# Editing a minibinder against the copper chaperone PCu(A)C

The target is the copper chaperone PCu(A)C from Colwelliaceae.

Target sequence: MYSKNMNKLTAKNSLNSLLKMFALTFSLFYVLSSMAAQNIDVSEAYVRATIPGTKISSAYMTIANHSANDVKLVAVKGAISDRIEIHEHTMADGMMKMRQVESLLIKSHDTTVLQPSGYHLMIFNLEKPLVPEQTVKLTLIFDNKNEVELELPVQSIKKQKKKAHEHHH

Starting binder: DDDDIIDKKYDKLIKLLKDAAKKNKKKRKQIKIVIKVVKSVKKYVKDNDDDDYDFQILMDLVVLVYPYIRNVD

In silico complex, binder last:
């Protein structure tokens, strides 16, 4: 009598322990996946191929902030240059104007596009030219201490037509 | 008409770069190379003139050459 009841209690306890372990494993996996995804998503990232004989390039991307808080891009680092700056291209008084900004706000649940006619990255002091088919690494540094590592293809200005064709949808 | 506006912007950019080359002896050789690239991009855009990205190509080029015009460094 006790042996049958102990077997049922042991089987129930073993099942409950397996369910608790399974739920704990799923909870841990869910937490790790959420941490690995980060709340900042970067897409459409690329670096412009350098003009021969020059030491300057630019980078472009789309930054989506999926978090509940505003964040600011405050710095960009990379082994290719010791001077990477956030710039803004505006039209003022019929003239094109570029200026450095200290940070770039990405509002909560919003997207900010870095593109030639707006905000962009300027990459100065290149020791080596950037040529197509290379990739470069940049690290975006945000005011909340988050860092996003990117691998960016180097692209020629003359090959933008492929992206333009896709834009006609 | 939009092609005329873009052509005028390329020509203005080339003029600004030529003026910068006259004023900046140290960077004159680099600026002359930049002018050749700007002319090459202008020709590329005219030969492939078919869409909304002609302005973006111009702006992309301006970003790359702006430091030589404004003497930022």

All structures and outcomes here are computed predictions, and none has been confirmed by experiment.

## Round 1

On binder helix 3, D60 forms a salt bridge with target R48 and a hydrogen bond with target Y60. Binder L64 rests against target R48, I51 and S57, and binder Y66 against target M98. On helix 2, V34 grazes target I51 and T54. What is the binding outcome of V34I+D60Y+L64Q+Y66W?

Result: A large predicted reduction, with no reliable bound arrangement. Removing the salt bridge and making a packed leucine polar are plausible causes, though the edits cannot be separated. The starting design remains the incumbent, the best so far.

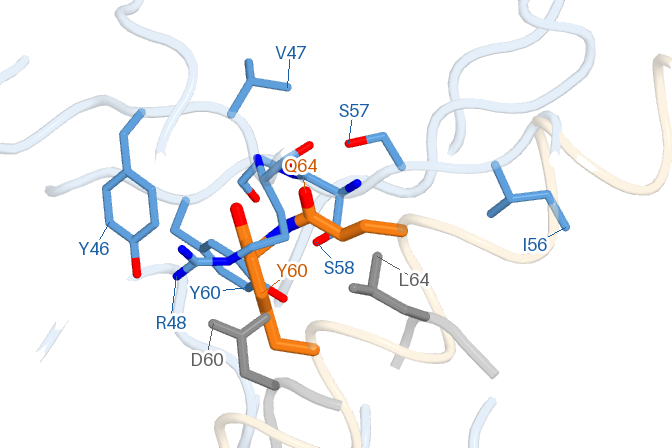
D60Y+L64Q overlaid on the incumbent's pose near target R48, S57 and Y60, with old side chains gray, new ones orange and target residues blue. Each close-up shows one of several predicted models, with close polar atoms joined by dashes; only those that persist from model to model count as bonds in the text.

## Round 2

Binder V63 nestles among target P116, H120 and M122, while binder P67 meets target I56 and M122. Would V63T+P67L compromise the binder's hold?

Result: Yes, severely, according to the prediction, which cannot place the binder with confidence. Threonine brings a hydroxyl into largely nonpolar surroundings and leucine needs more room than proline, so either could disturb this patch.

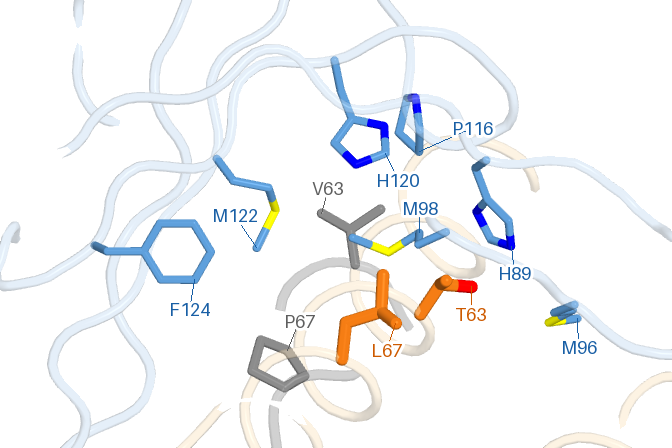
V63T+P67L overlaid on the incumbent's pose near target P116, H120 and M122.

## Round 3

Binder I33 brushes target P52, and binder V62 lies against target H89 and M96. D2 and D3, on binder helix 1, make no lasting contact. Is D2L+D3A+I33S+V62I favourable for binding?

Result: Yes, it is predicted to be favourable, and it becomes the incumbent. Binder S33 hydrogen-bonds to the backbone of target P52, and binder I62 keeps only target M96. Binder D60 stops packing against target R48 and Y60 but retains its salt bridge. A small hydroxyl suits exposed loop backbone and may explain the gain, although no edit is tested alone.

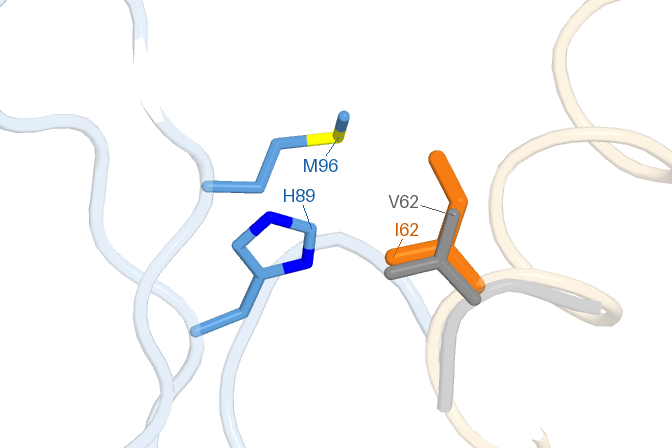
V62I beside target H89 and M96.

## Round 4

Binder V63 now touches target M98, P116, H120 and M122. Binder Y66 lies along target K97 and M98, hydrogen-bonding to the latter's backbone. Binder Y68 covers target T54 and I56, and binder M59 makes only glancing contacts. Is M59V+V63N+Y66E+Y68L an improvement or a regression?

Result: A large predicted regression. The binder shifts, its N63 only skims target H89 and M98, and the other edited residues have no stable partners. Binder Q56 reaches target P116, but binder S33 loses its hydrogen bond. Polar replacements and the loss of two aromatic rings probably undermine the packing.

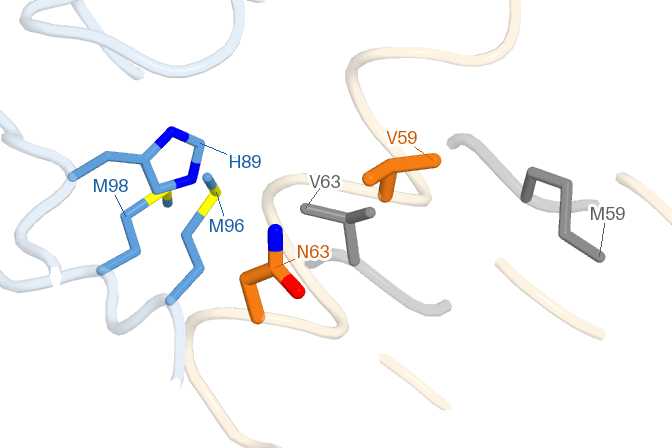
V63N+M59V near target H89, M96 and M98, with the old binder overlaid on the new pose.

## Round 5

Binder S33 bonds to target P52, while binder I62, V63 and Y66 together cover target M96, M98 and M122. With S33Y+I62V+V63I+Y66M, would the binder hold more firmly?

Result: No, it is expected to hold far less firmly. In a shifted pose, binder Y33 leans on target P52 and binder I63 moves to target M96. Binder V62 and M66 lack steady contacts, and binder P67 leaves target M122. The new helix 3 residues are all nonpolar, which suggests that shape matters too.

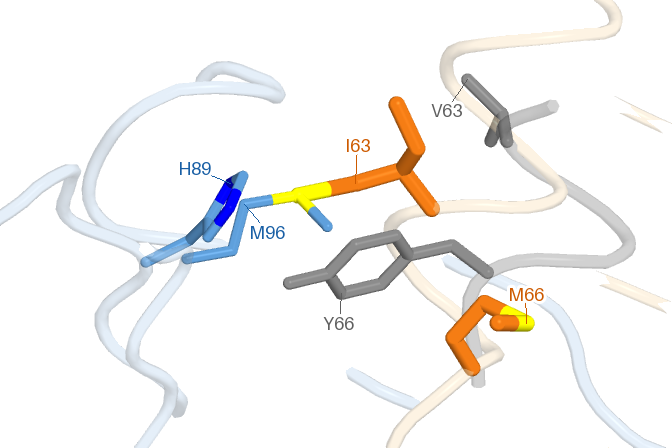
V63I+Y66M near target H89 and M96, with the old binder overlaid on the new pose.

## Round 6

Binder D60 pairs with target R48, and binder V63 sits against target P116 and H120. Binder Y53 grazes target K159, while binder Q56 has no regular partner. What does Y53E+Q56F+D60S+V63K do to binding?

Result: Predicted binding falls sharply, and no dependable pose emerges. Serine cannot replace the charge of aspartate, and a long, charged lysine is probably costly to bury in the valine's place.

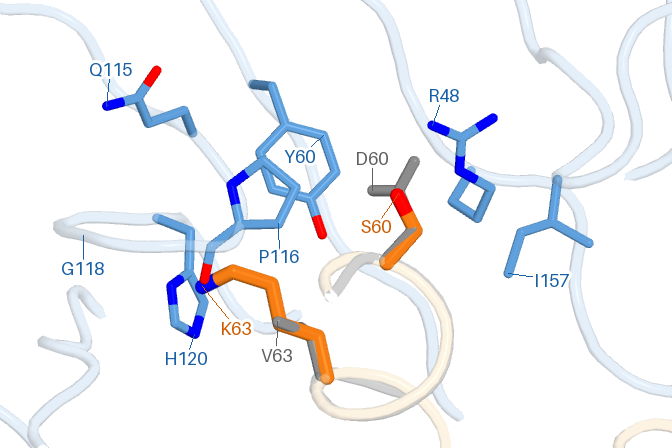
V63K+D60S overlaid on the incumbent's pose near target R48, Y60, P116 and H120.

## Round 7

Binder I57 lightly touches target I157, and binder Y66 engages target K97 and M98. Is I57T+Y66V likely to loosen the hold?

Result: Yes, the modelled hold is far weaker and the placement uncertain. Valine lacks the reach and hydroxyl of tyrosine, a likely cause. Both new residues also branch close to the backbone, a shape that helices tend to disfavour.

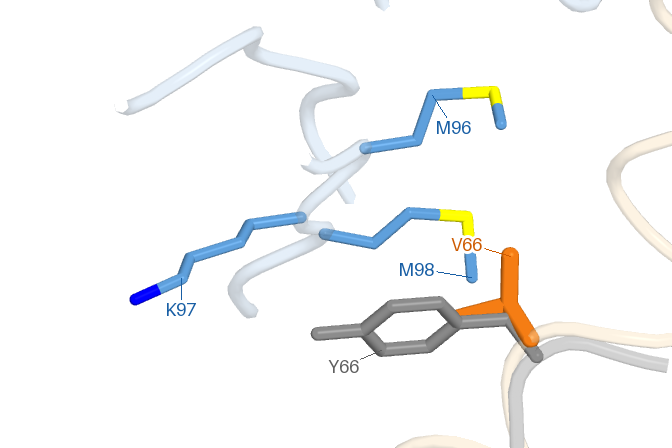
Y66V overlaid on the incumbent's pose beside target M96, K97 and M98.

## Round 8

Besides pairing with target R48, binder D60 contacts target P116 and I157. Binder P67 sits against target I56 and M122. Would you call D60Q+P67V a favourable change?

Result: No, it is computed to be strongly unfavourable, with no convincing complex. Glutamine can form hydrogen bonds but cannot balance the charge of arginine. That may be the trouble, though replacing proline could also reshape the helix.

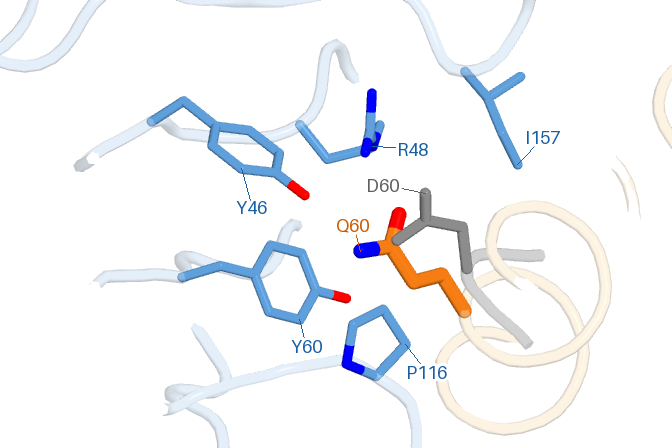
D60Q overlaid on the incumbent's pose near target R48, Y60, P116 and I157.

## Round 9

Binder S33 and I62 contact target P52 and M96 respectively, while binder V63 and Y66 share target M98. Does S33R+I62S+V63L+Y66F improve on the incumbent or fall behind it?

Result: It falls far behind in predicted binding, and its position is unresolved. Even conservative swaps may carry costs: leucine branches differently from valine, and phenylalanine lacks a hydroxyl. The more drastic edits at binder positions 33 and 62 could equally be responsible.

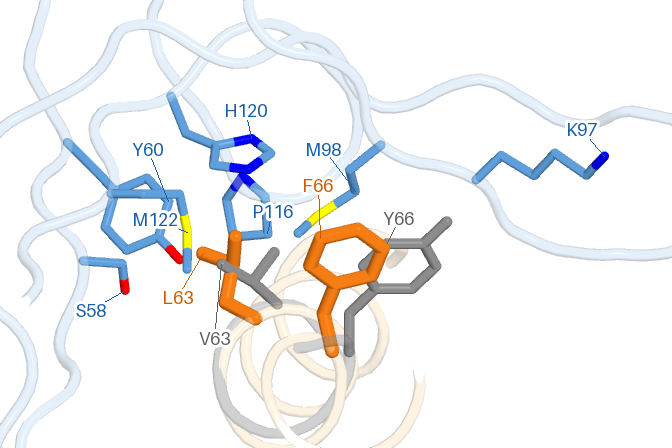
V63L+Y66F overlaid on the incumbent's pose near target K97, M98, H120 and M122.

## Round 10

Binder Q30 skims target G53 and T54, binder I57 and M59 touch the target only lightly, and binder D60 pairs with target R48. Would Q30S+I57V+M59V+D60I give a firmer grip?

Result: No, the predicted grip is much weaker, without a trustworthy pose. Since the other three positions make little contact, the missing aspartate is the leading suspect.

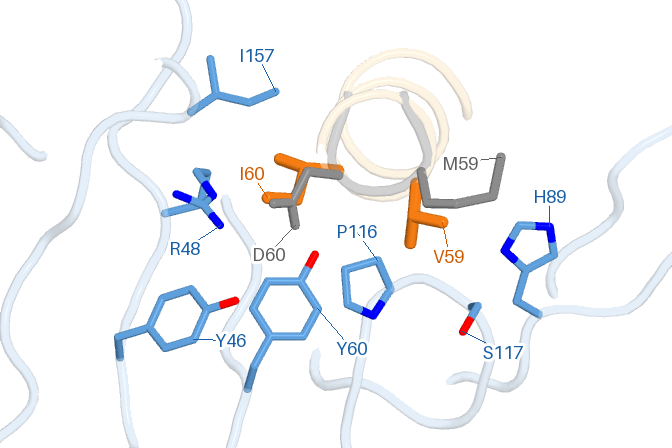
D60I+M59V overlaid on the incumbent's pose near target R48, P116, S117 and I157.

## Round 11

In the incumbent, binder V34 presses against target I51 and binder L61 against target I157. What is the outcome for binding of V34M+L61H?

Result: A large computed reduction. The binder adopts a different pose, with its M34 disengaged and its H61 against target I51. A longer methionine and a more polar histidine may fit the two isoleucines less well than the original aliphatic pair.

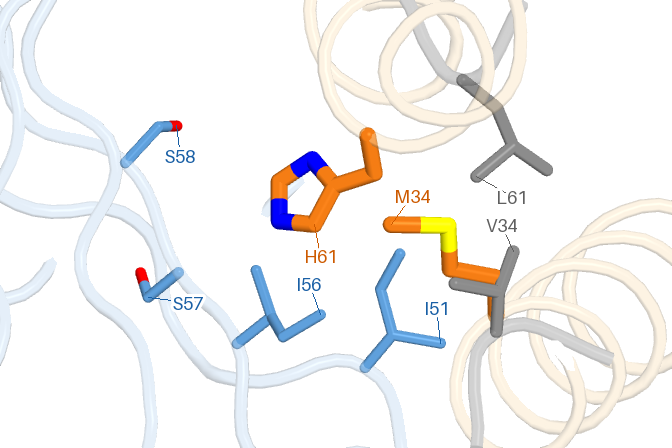
L61H+V34M near target I51, I56 and S57, with the old binder overlaid on the new pose.

## Round 12

Binder L64 fits among target R48, I51 and S57, and binder Y68 covers target T54 and I56. Binder S33 bonds to target P52, and binder I57 brushes target I157. Would S33D+I57E+L64F+Y68R compromise the hold?

Result: Yes, a much poorer hold is predicted, with no settled placement. Phenylalanine may crowd the leucine's site, and three new charges face uncharged partners that offer little compensation for shedding water.

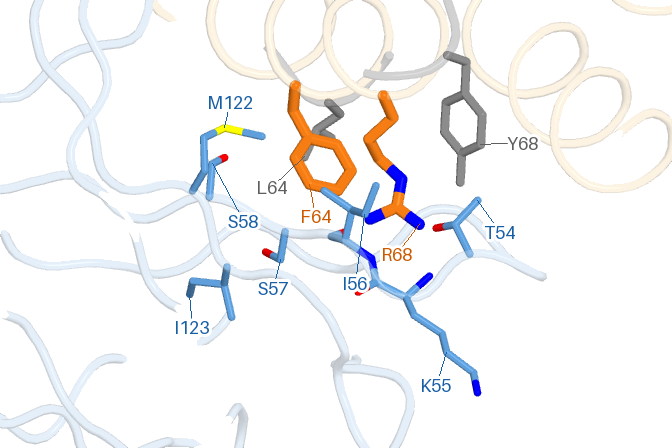
L64F+Y68R overlaid on the incumbent's pose near target T54, I56 and S57.

## Round 13

Binder S33 hydrogen-bonds to the backbone of target P52, and binder Y68 rests on target T54 and I56. Is S33N+Y68F favourable for binding?

Result: It is predicted to be neutral, so the incumbent stays. Binder F68 keeps both partners, suggesting that the ring matters more than the hydroxyl. Binder N33 only grazes target P52. Binder Y44 moves its hydrogen bond from the backbone of target K159 to that of K158, and binder Y53 gains target Q160. The serine's bond may be dispensable, or its loss may be offset.

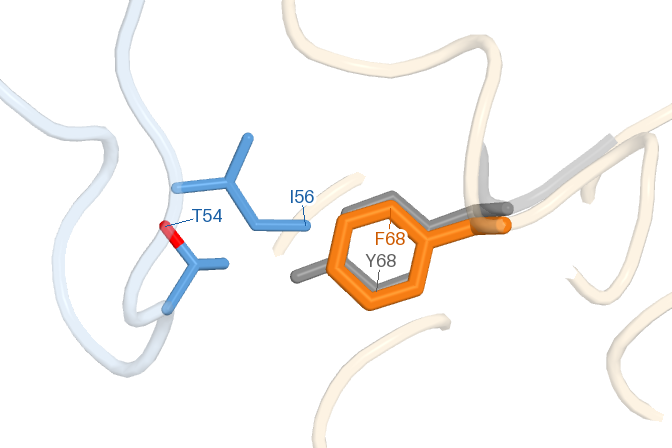
Y68F beside target T54 and I56.

## Round 14

Binder Q30 has slight contact with target G53 and T54, while binder D54, on helix 3, has no steady partner. Is Q30E+D54N an improvement or a regression over the incumbent?

Result: An improvement in predicted binding, and both edits are carried forward. Binder E30 settles against target T54. Target K162 gains a salt bridge with binder D50 and packing from binder Y53. Binder N54 still has no steady contact, so any contribution is probably indirect, and neither edit can take sole credit.

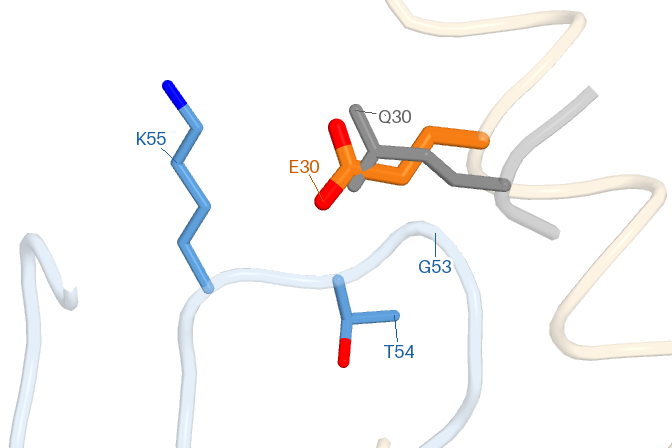
Q30E beside target G53, T54 and K55.

## Round 15

Binder M59 and I62 now both contact target M96. Binder P67 meets target I56, M122 and F124, and binder S33 bonds to target P52. With S33I+M59N+I62F+P67M, would the binder hold on more firmly?

Result: No, less firmly in the prediction. Binder N59 touches target P116 and S117, binder F62 adds target H89 and M98, and binder M67 adds target H87 and M98. However, binder I33 meets target P52 without the hydrogen bond, binder E30 leaves target T54, and binder Y66 leaves target K97. The larger side chains may gain their contacts at the expense of the surrounding fit.

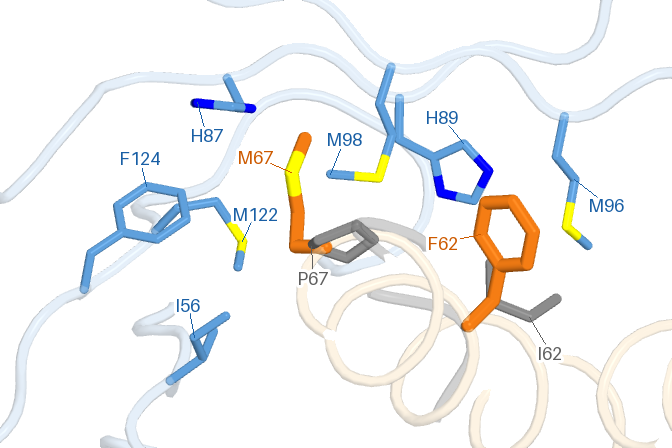
P67M+I62F among target I56, H87, H89, M96, M98, M122 and F124.

## Round 16

Binder K12, on helix 1, brushes target M95, and binder V63 touches target M98, P116, H120 and M122. How does binding fare with K12L+V63P?

Result: It is predicted to weaken. Binder L12 has no lasting contact, and binder P63 keeps only target P116 and H120. Binder V34 gains target I51, but the binder's D50 salt bridge and hydrogen bonds from its S33 and Y44 disappear. Proline probably fills the site less well and may strain the helix.

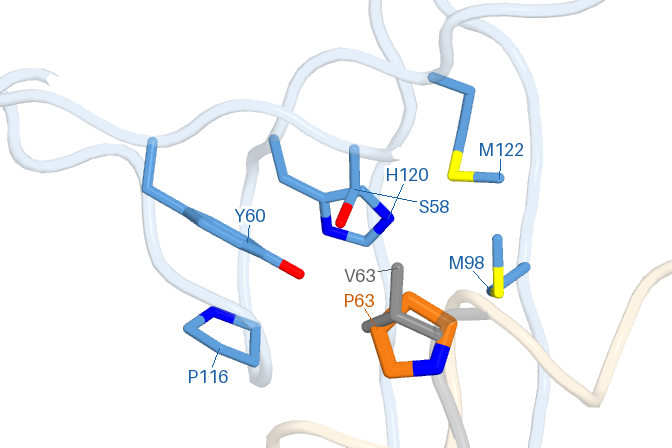
V63P near target M98, P116, H120 and M122.

## Round 17

Binder K9, also on helix 1, grazes target G94, and binder V63 has the same four partners. Is K9M+V63P likely to compromise the hold?

Result: Yes, the expected hold is weaker. Binder M9 only skims target M91. Binder P63 again misses target M98 and M122, and the binder's D50 salt bridge is lost, although binder V34 and P67 gain target I51 and M98 respectively. Two setbacks sharing V63P point to the proline as the likely cause.

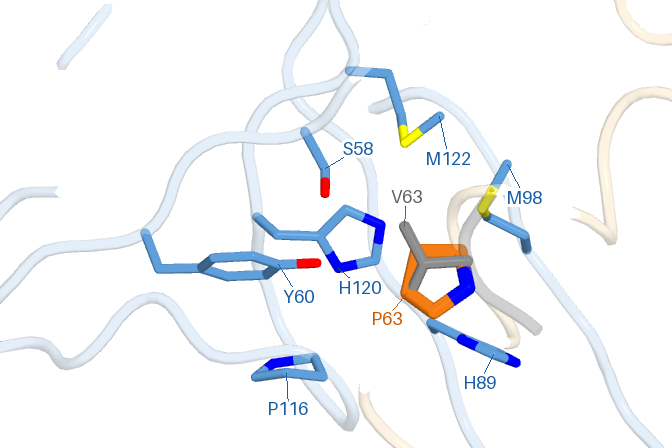
V63P near target H89, M98, P116, H120 and M122.

## What this target wants from a binder

The best design comes from round 14. It carries D2L+D3A+Q30E+I33S+D54N+V62I and is predicted to bind far better than the start.

Final binder: DLADIIDKKYDKLIKLLKDAAKKNKKKRKEIKSVIKVVKSVKKYVKDNDDDDYNFQILMDLIVLVYPYIRNVD

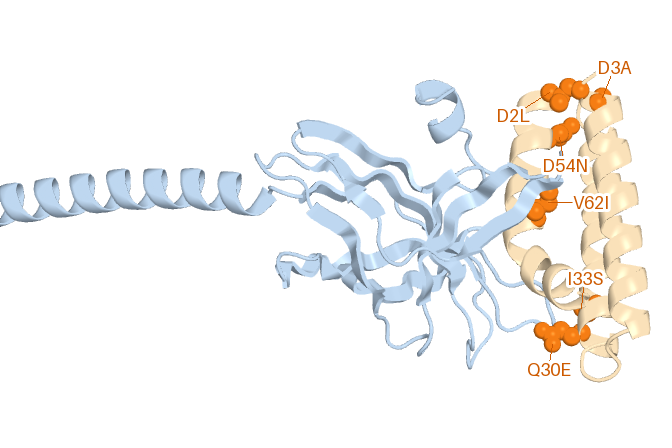
The final complex, with the target pale blue, the binder pale orange and side chains that differ from the start shown as orange spheres.

The predictions favour a closely fitted nonpolar face on binder helix 3. At its centre, a compact V63 meets target M98, P116, H120 and M122, and every variant replacing it fares worse. Around it, aliphatic binder residues L61, I62 and L64 cover target I157, M96 and I51 respectively, while the small binder P67 fits target I56, M122 and F124. Aromatic rings complete the face: binder Y66 along target K97 and M98, and tyrosine or phenylalanine at binder position 68 over target T54 and I56.

Among polar contacts, the predictions favour keeping binder D60 opposite target R48. The gains accompany changes at the rim, where binder E30 and S33 meet target T54 and P52, and binder D50 and Y53 engage target K162.

They disfavour variants that remove the charge at binder position 60, put polar residues on the nonpolar face, replace Y66, enlarge positions 63, 64 or 67, or place proline at 63. Because every round combines edits, these preferences for individual positions remain inferences.